The target was chloramphenicol 3-O phosphotransferase from Pseudomonadota, an enzyme that inactivates chloramphenicol by phosphorylating it. Its binding site was a surface of helices and loops, with a cluster of arginines beside a hydrophobic patch.

Target sequence: MADLTEIAIVLHGPTSAGKSSLANALQDGSDVPMFHISLDAFVEMSRRRDMRSGEELNQALALHHLNLQSTLKRVAASHFGIVLDLVLRDTSALEACISALAPRRTYVIGVGCPLDVLEERERSRPDRGEGMARSQFGHPAYSRPYSMRLDTSTCSPEEGAQRIRSFINAQTE

Starting minibinder, 78 residues in three helices: MSEEAEEYMKKLRELFEKVMKAVDKLYEDPSNQEEFEEALEEFVEQEDKYKEYYDDPEIEELMDELDDKIWEKVKYLA

The predicted pose of the binder on its target:
């Protein structure tokens, strides 16, 4: 059984792909307390309306990314488990998050589902962002080599989490 | 609703759509940053005109809705 204090799980994929539900299921099945960390938690500290220019908005987003990276580094130095939940399309931003998790071994899981499922899930949310799934679907950032891929339309979050755990356990001796 | 208020909201929605299209382009190619900044500036300038003309709850609700949609779209820019 993999030592969750020496690894980090990264769920990477478009919005509405089921990453949060998978993260919760991984926490439910974890033998140690596991932190579910996402960029959303940081960006929600600010409001778009208060940022009056593109430059100011870019500065705020850059700060949110740095704070995320600092948090990852701090939690990675602890004995808690980590599941990181990312939508990021920018390869450099993703690599910076992985680097912040060092020296933990990271498993980057590609999480997706067919477009029609993404759009249905998007419509059923009370705080829905219209068209987000369509704008992200098929983007080259989600074609990168992953440790494994998971299609959330083919399993429950619980089953998906078990597949991820089984994969990671098979990778450790 | 006054004709002036309807025309204000129509313009706000037009600028919103321009922002949303510019964000889509920016996700595909970072060289589109200037187009996005210009579109956002125009949208923000239109929002500022609200304070000069109306204290209209329908306009304020629209502004809140459009701001939330812009935020949901831009928050994953790197």

The binder's second and third helices faced target R48, R49 and R52, while its W71 lay against target V43, L57 and L61. Each candidate was made from the baseline, the best design so far, and compared with it. All structures and outcomes here were computed, so experiments might show something different.

## Candidate 1: D67N

Binder D67, in helix 3, formed salt bridges with target R48 and R49. Binding under D67N was predicted to improve. The asparagine hydrogen-bonded to R48 and still rested against R49, while binder K75 switched its salt bridge from target D40 to E44. A neutral polar group apparently sufficed beside these arginines, and D67N entered the baseline.

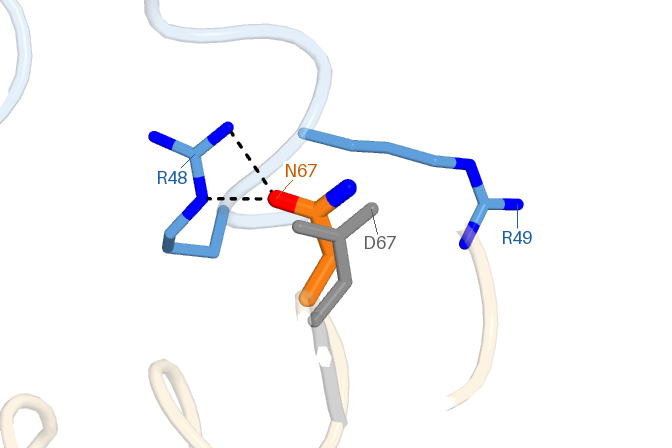
D67N beside target R48 and R49, with the old side chain gray, the new one orange and target residues blue. Throughout, dashed lines are the polar contacts of just the one model drawn; the text follows the consensus of the predictions, so the two can differ.

## Candidate 2: D24N

Binder D24, in helix 1, only grazed target S135. With D24N, the binder was expected to bind worse. The asparagine brushed target G131 and S135, but the binder's tail lost contacts with target L61, H65 and D90, which may explain the decline.

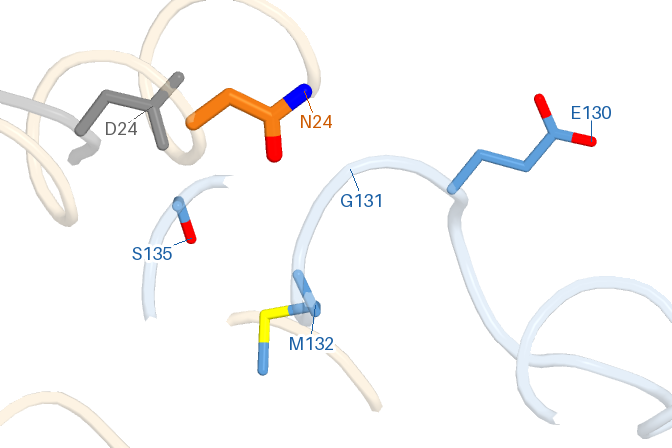
D24N near target E130, G131, M132 and S135.

## Candidate 3: L26N

Binder L26, in helix 1, had no lasting contact with the target. Under L26N, the modelled interaction was disfavoured. The asparagine made none either, and binder Q33 lost a hydrogen bond to target N58. Removing a leucine may have loosened the binder's own packing.

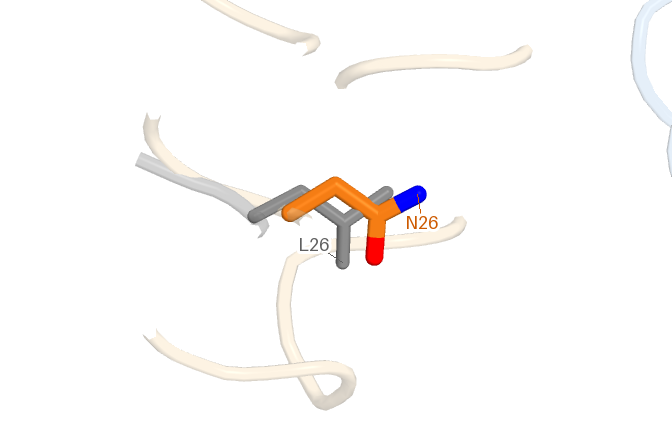
L26N, with no target residue close enough to draw.

## Candidate 4: Y54E

Binder Y54 sat in a loop, off the interface. Predicted binding was impaired by Y54E. The glutamate also stayed clear of the target, so the contacts did not explain the result.

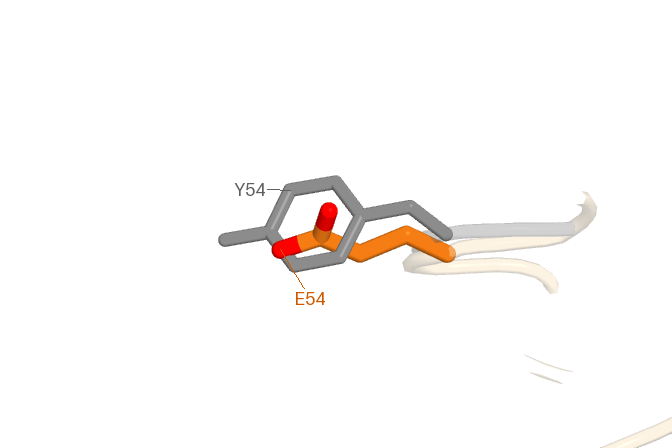
Y54E, with no target residue nearby.

## Candidate 5: K69T

Binder K69, in helix 3, did not consistently touch the target. With K69T, the binder was predicted to bind far worse. Threonine added no contact of its own, but others rearranged, including the loss of binder L77's contact with target L61. Threonine branches close to the backbone and suits helices poorly, so it may have disturbed helix 3.

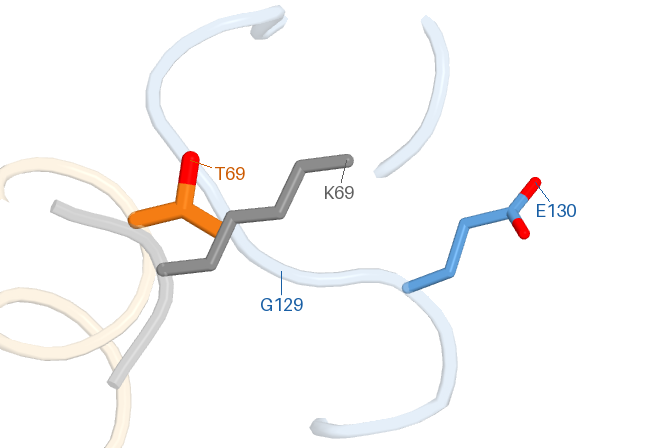
K69T near target G129 and E130.

## Candidate 6: L26N and K51E

Neither binder L26 in helix 1 nor K51 in helix 2 engaged the target. Under L26N with K51E, the computed interaction was disfavoured. Neither new residue made contact, and binder Q33 again lost its bond to target N58. This resembled L26N alone, leaving the effect of K51E unclear.

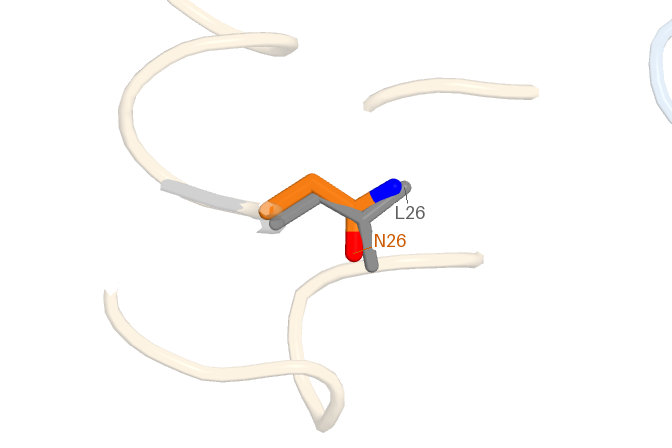
L26N, with no target residue within drawing range.

## Candidate 7: W71E

In the baseline, binder W71 in helix 3 lay against target V43, R48, M51 and L61. Predicted binding under W71E was severely impaired. The glutamate touched target R47 and R48 and hydrogen-bonded to the R48 backbone, but the hydrophobic contacts vanished, as did binder E47's salt bridges. A smaller, charged side chain probably could not replace the ring's broad nonpolar surface.

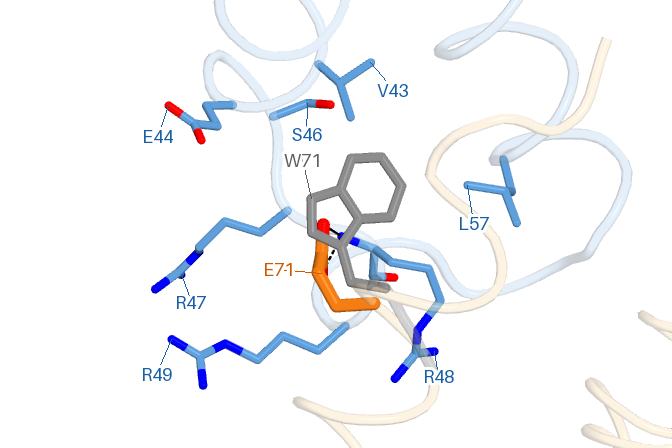
W71E among target V43, E44, S46, R47, R48, R49 and L57.

## Candidate 8: N67D and A78P

Binder N67 contacted target R48 and R49, and the terminal A78 touched target D90. With N67D and A78P, the binder was expected to bind worse. Aspartate restored both salt bridges and proline kept the D90 contact, but binder E47 lost its bridge to target R52. The result agreed with the earlier preference for asparagine, although proline may have contributed.

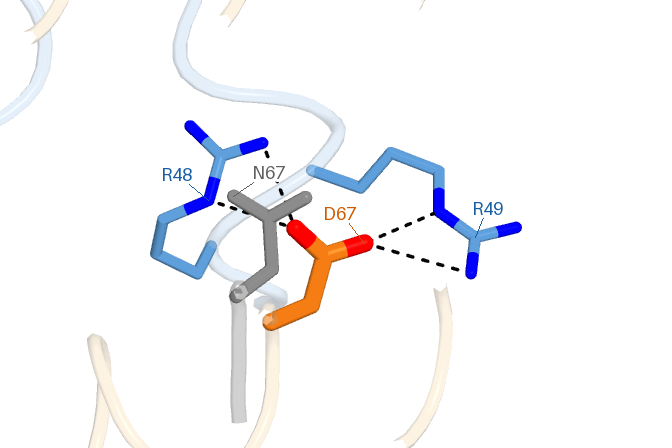
N67D beside target R48 and R49.

## Candidate 9: D48Y

Binder D48, in helix 2, formed a salt bridge with target R52. Under D48Y, the modelled interaction was strongly disfavoured. Tyrosine found no stable partner, and neighbouring E47 also lost its bridge to target R52. This suggested that the acidic pair anchored that edge of the interface.

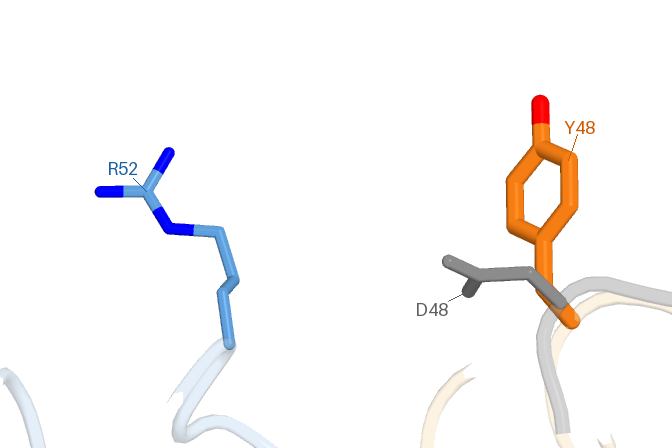
D48Y beside target R52.

## Candidate 10: N67W

Binder N67 hydrogen-bonded to target R48 and rested against R49. Binding under N67W was predicted to be greatly impaired. The bound arrangement was too uncertain to assign contacts. Tryptophan may simply have been too bulky for a space that accepted asparagine and aspartate.

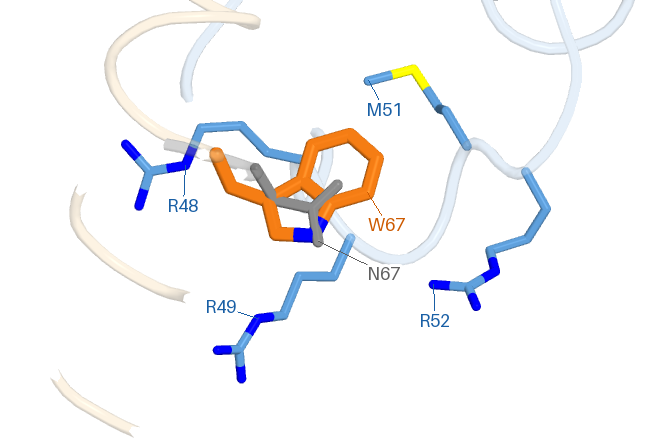
N67W with target R48, R49, M51 and R52.

## Candidate 11: L40Y and E41D

In helix 2, binder L40 only skimmed target R48, S53, G54 and L57, and E41 had no regular partner. With L40Y and E41D, the binder was predicted to bind far better.

The tyrosine packed against all four residues and hydrogen-bonded to target R48 and the backbones of R48 and M51. The shorter acid, D41, touched target S53 and bonded to the G54 backbone, while binder W71 gained a hydrogen bond to target E44. Tyrosine's ring and hydroxyl probably filled a loose spot and satisfied its polar groups, but neither change was tested alone. Both joined D67N in the baseline.

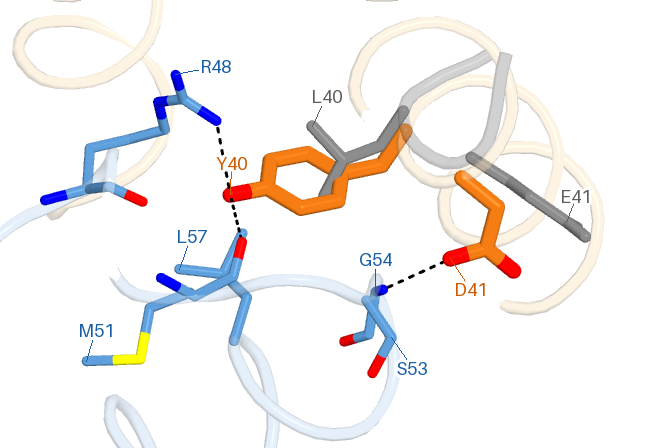
L40Y and E41D against target R48, M51, S53, G54 and L57.

## Candidate 12: V74E

Binder V74, in helix 3, rested on target L57. Under V74E, the computed interaction was disfavoured. Glutamate touched target R48 and L57 without forming a salt bridge. Binder W71 and K75 lost their bonds to target E44, and W71 left target L61. A charge probably fitted poorly beside this hydrophobic patch.

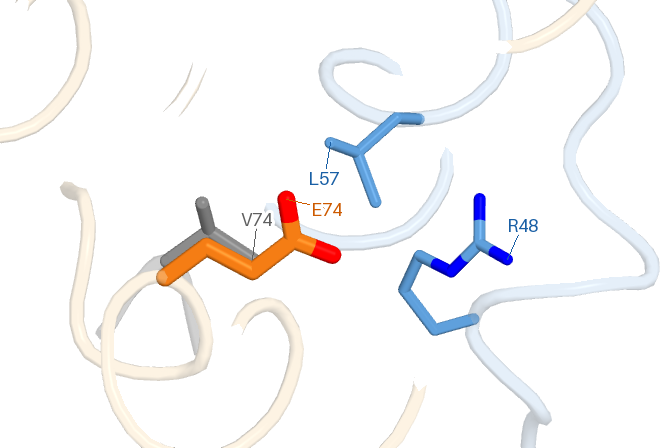
V74E beside target R48 and L57.

## Candidate 13: K73N

Binder K73, in helix 3, leaned on target M132. Predicted binding under K73N was essentially preserved. Asparagine kept that contact, which apparently needed neither lysine's length nor its charge. The baseline retained K73.

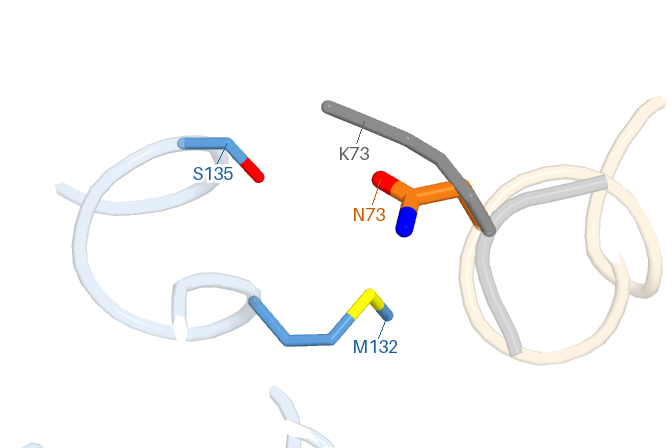
K73N near target M132 and S135.

## Candidate 14: Y27F

Binder Y27, in helix 1, lay against target R89. With Y27F, the binder was expected to bind about equally well. Phenylalanine made the same contact, suggesting that the hydroxyl was dispensable. The change was not carried forward.

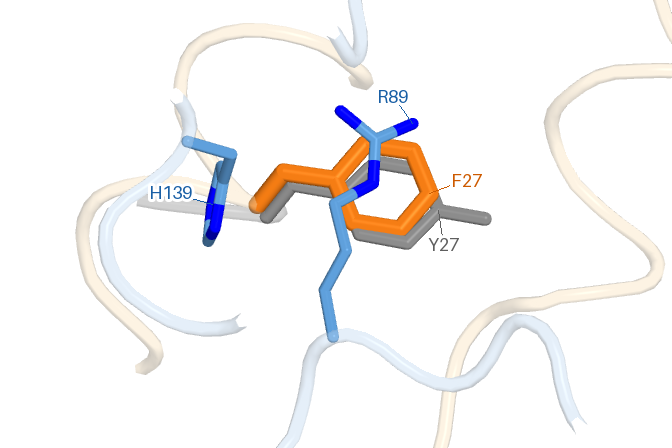
Y27F near target R89 and H139.

## Candidate 15: K69L

Binder K69 still lacked a steady target partner. Under K69L, the modelled interaction was largely unaffected, and the baseline stayed as it was. Leucine merely brushed target R128. Since leucine and lysine both suit helices, threonine's earlier penalty more likely reflected its shape than the loss of charge.

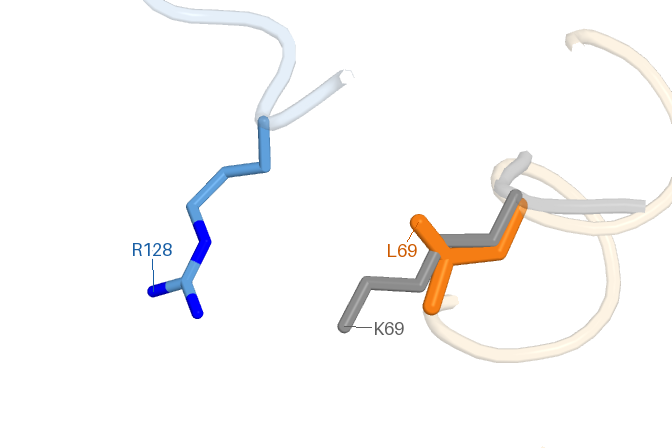
K69L near target R128.

## Candidate 16: D41E and F43L

In helix 2, binder D41 contacted target S53 and the G54 backbone, while F43 grazed target R48. Predicted binding under D41E with F43L was sharply impaired. Leucine still grazed R48, but glutamate lost both of D41's contacts, and binder E47 and D48 lost their bridges to target R52. The shorter acid probably fitted better, although F43L might also have disturbed the binder's packing.

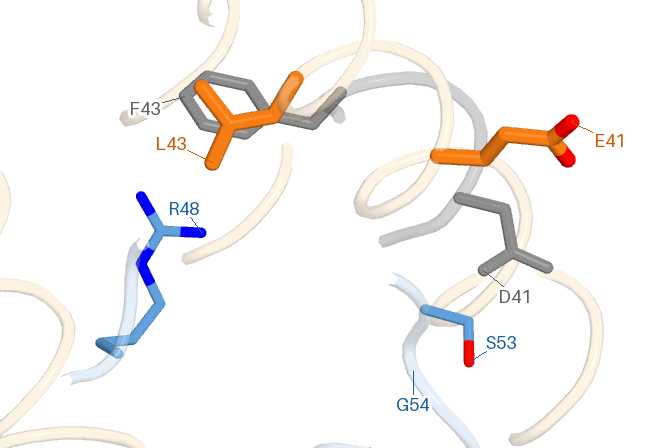
D41E and F43L near target R48, S53 and G54.

## Candidate 17: N67D and V74I

Binder N67 hydrogen-bonded to target R48 and the R49 backbone, and V74 touched target L57. With N67D and V74I, the binder was predicted to bind about as well. Aspartate formed a salt bridge with R48 and kept the backbone bond, while isoleucine reached both L57 and R48. The changes may have been neutral or may have offset each other, and neither was kept.

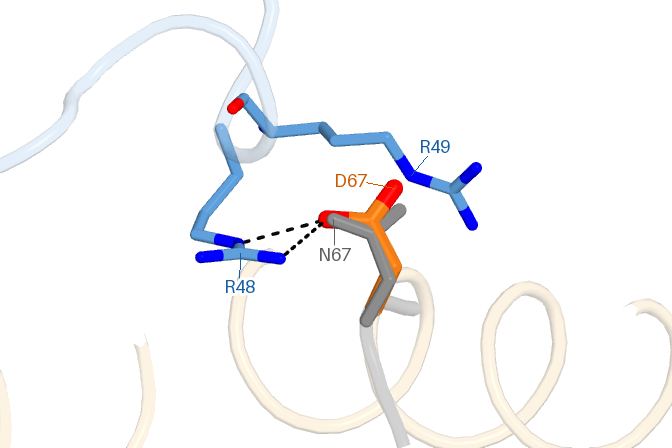
N67D next to target R48 and R49.

## What the predictions favoured

The best design was candidate 11, carrying L40Y, E41D and D67N. It was predicted to bind far better than the start, with a confidently modelled interface.

Final sequence: MSEEAEEYMKKLRELFEKVMKAVDKLYEDPSNQEEFEEAYDEFVEQEDKYKEYYDDPEIEELMDELNDKIWEKVKYLA

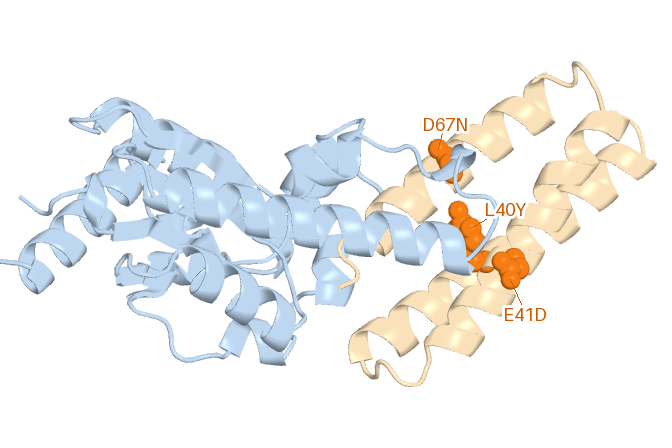
The final complex, with the target pale blue, the binder pale orange and the changed side chains as orange spheres.

The predictions favoured two aromatic anchors on the binder: W71 over target V43, R48 and L61, and Y40, paired with the short acid D41, along target residues 48 to 57. Target R52 was best met by the binder's acidic E47 and D48. Binder position 67 suited a small polar residue, with asparagine ahead of aspartate in the only isolated comparison, and position 74 suited a nonpolar one. Binder position 27 tolerated phenylalanine and 73 tolerated asparagine.

The predictions argued against glutamate at binder positions 71 and 74, bulky rings at 48 and 67, and threonine at 69. They also disfavoured D24N, L26N and Y54E, so residues with little or no target contact could not be assumed free to change.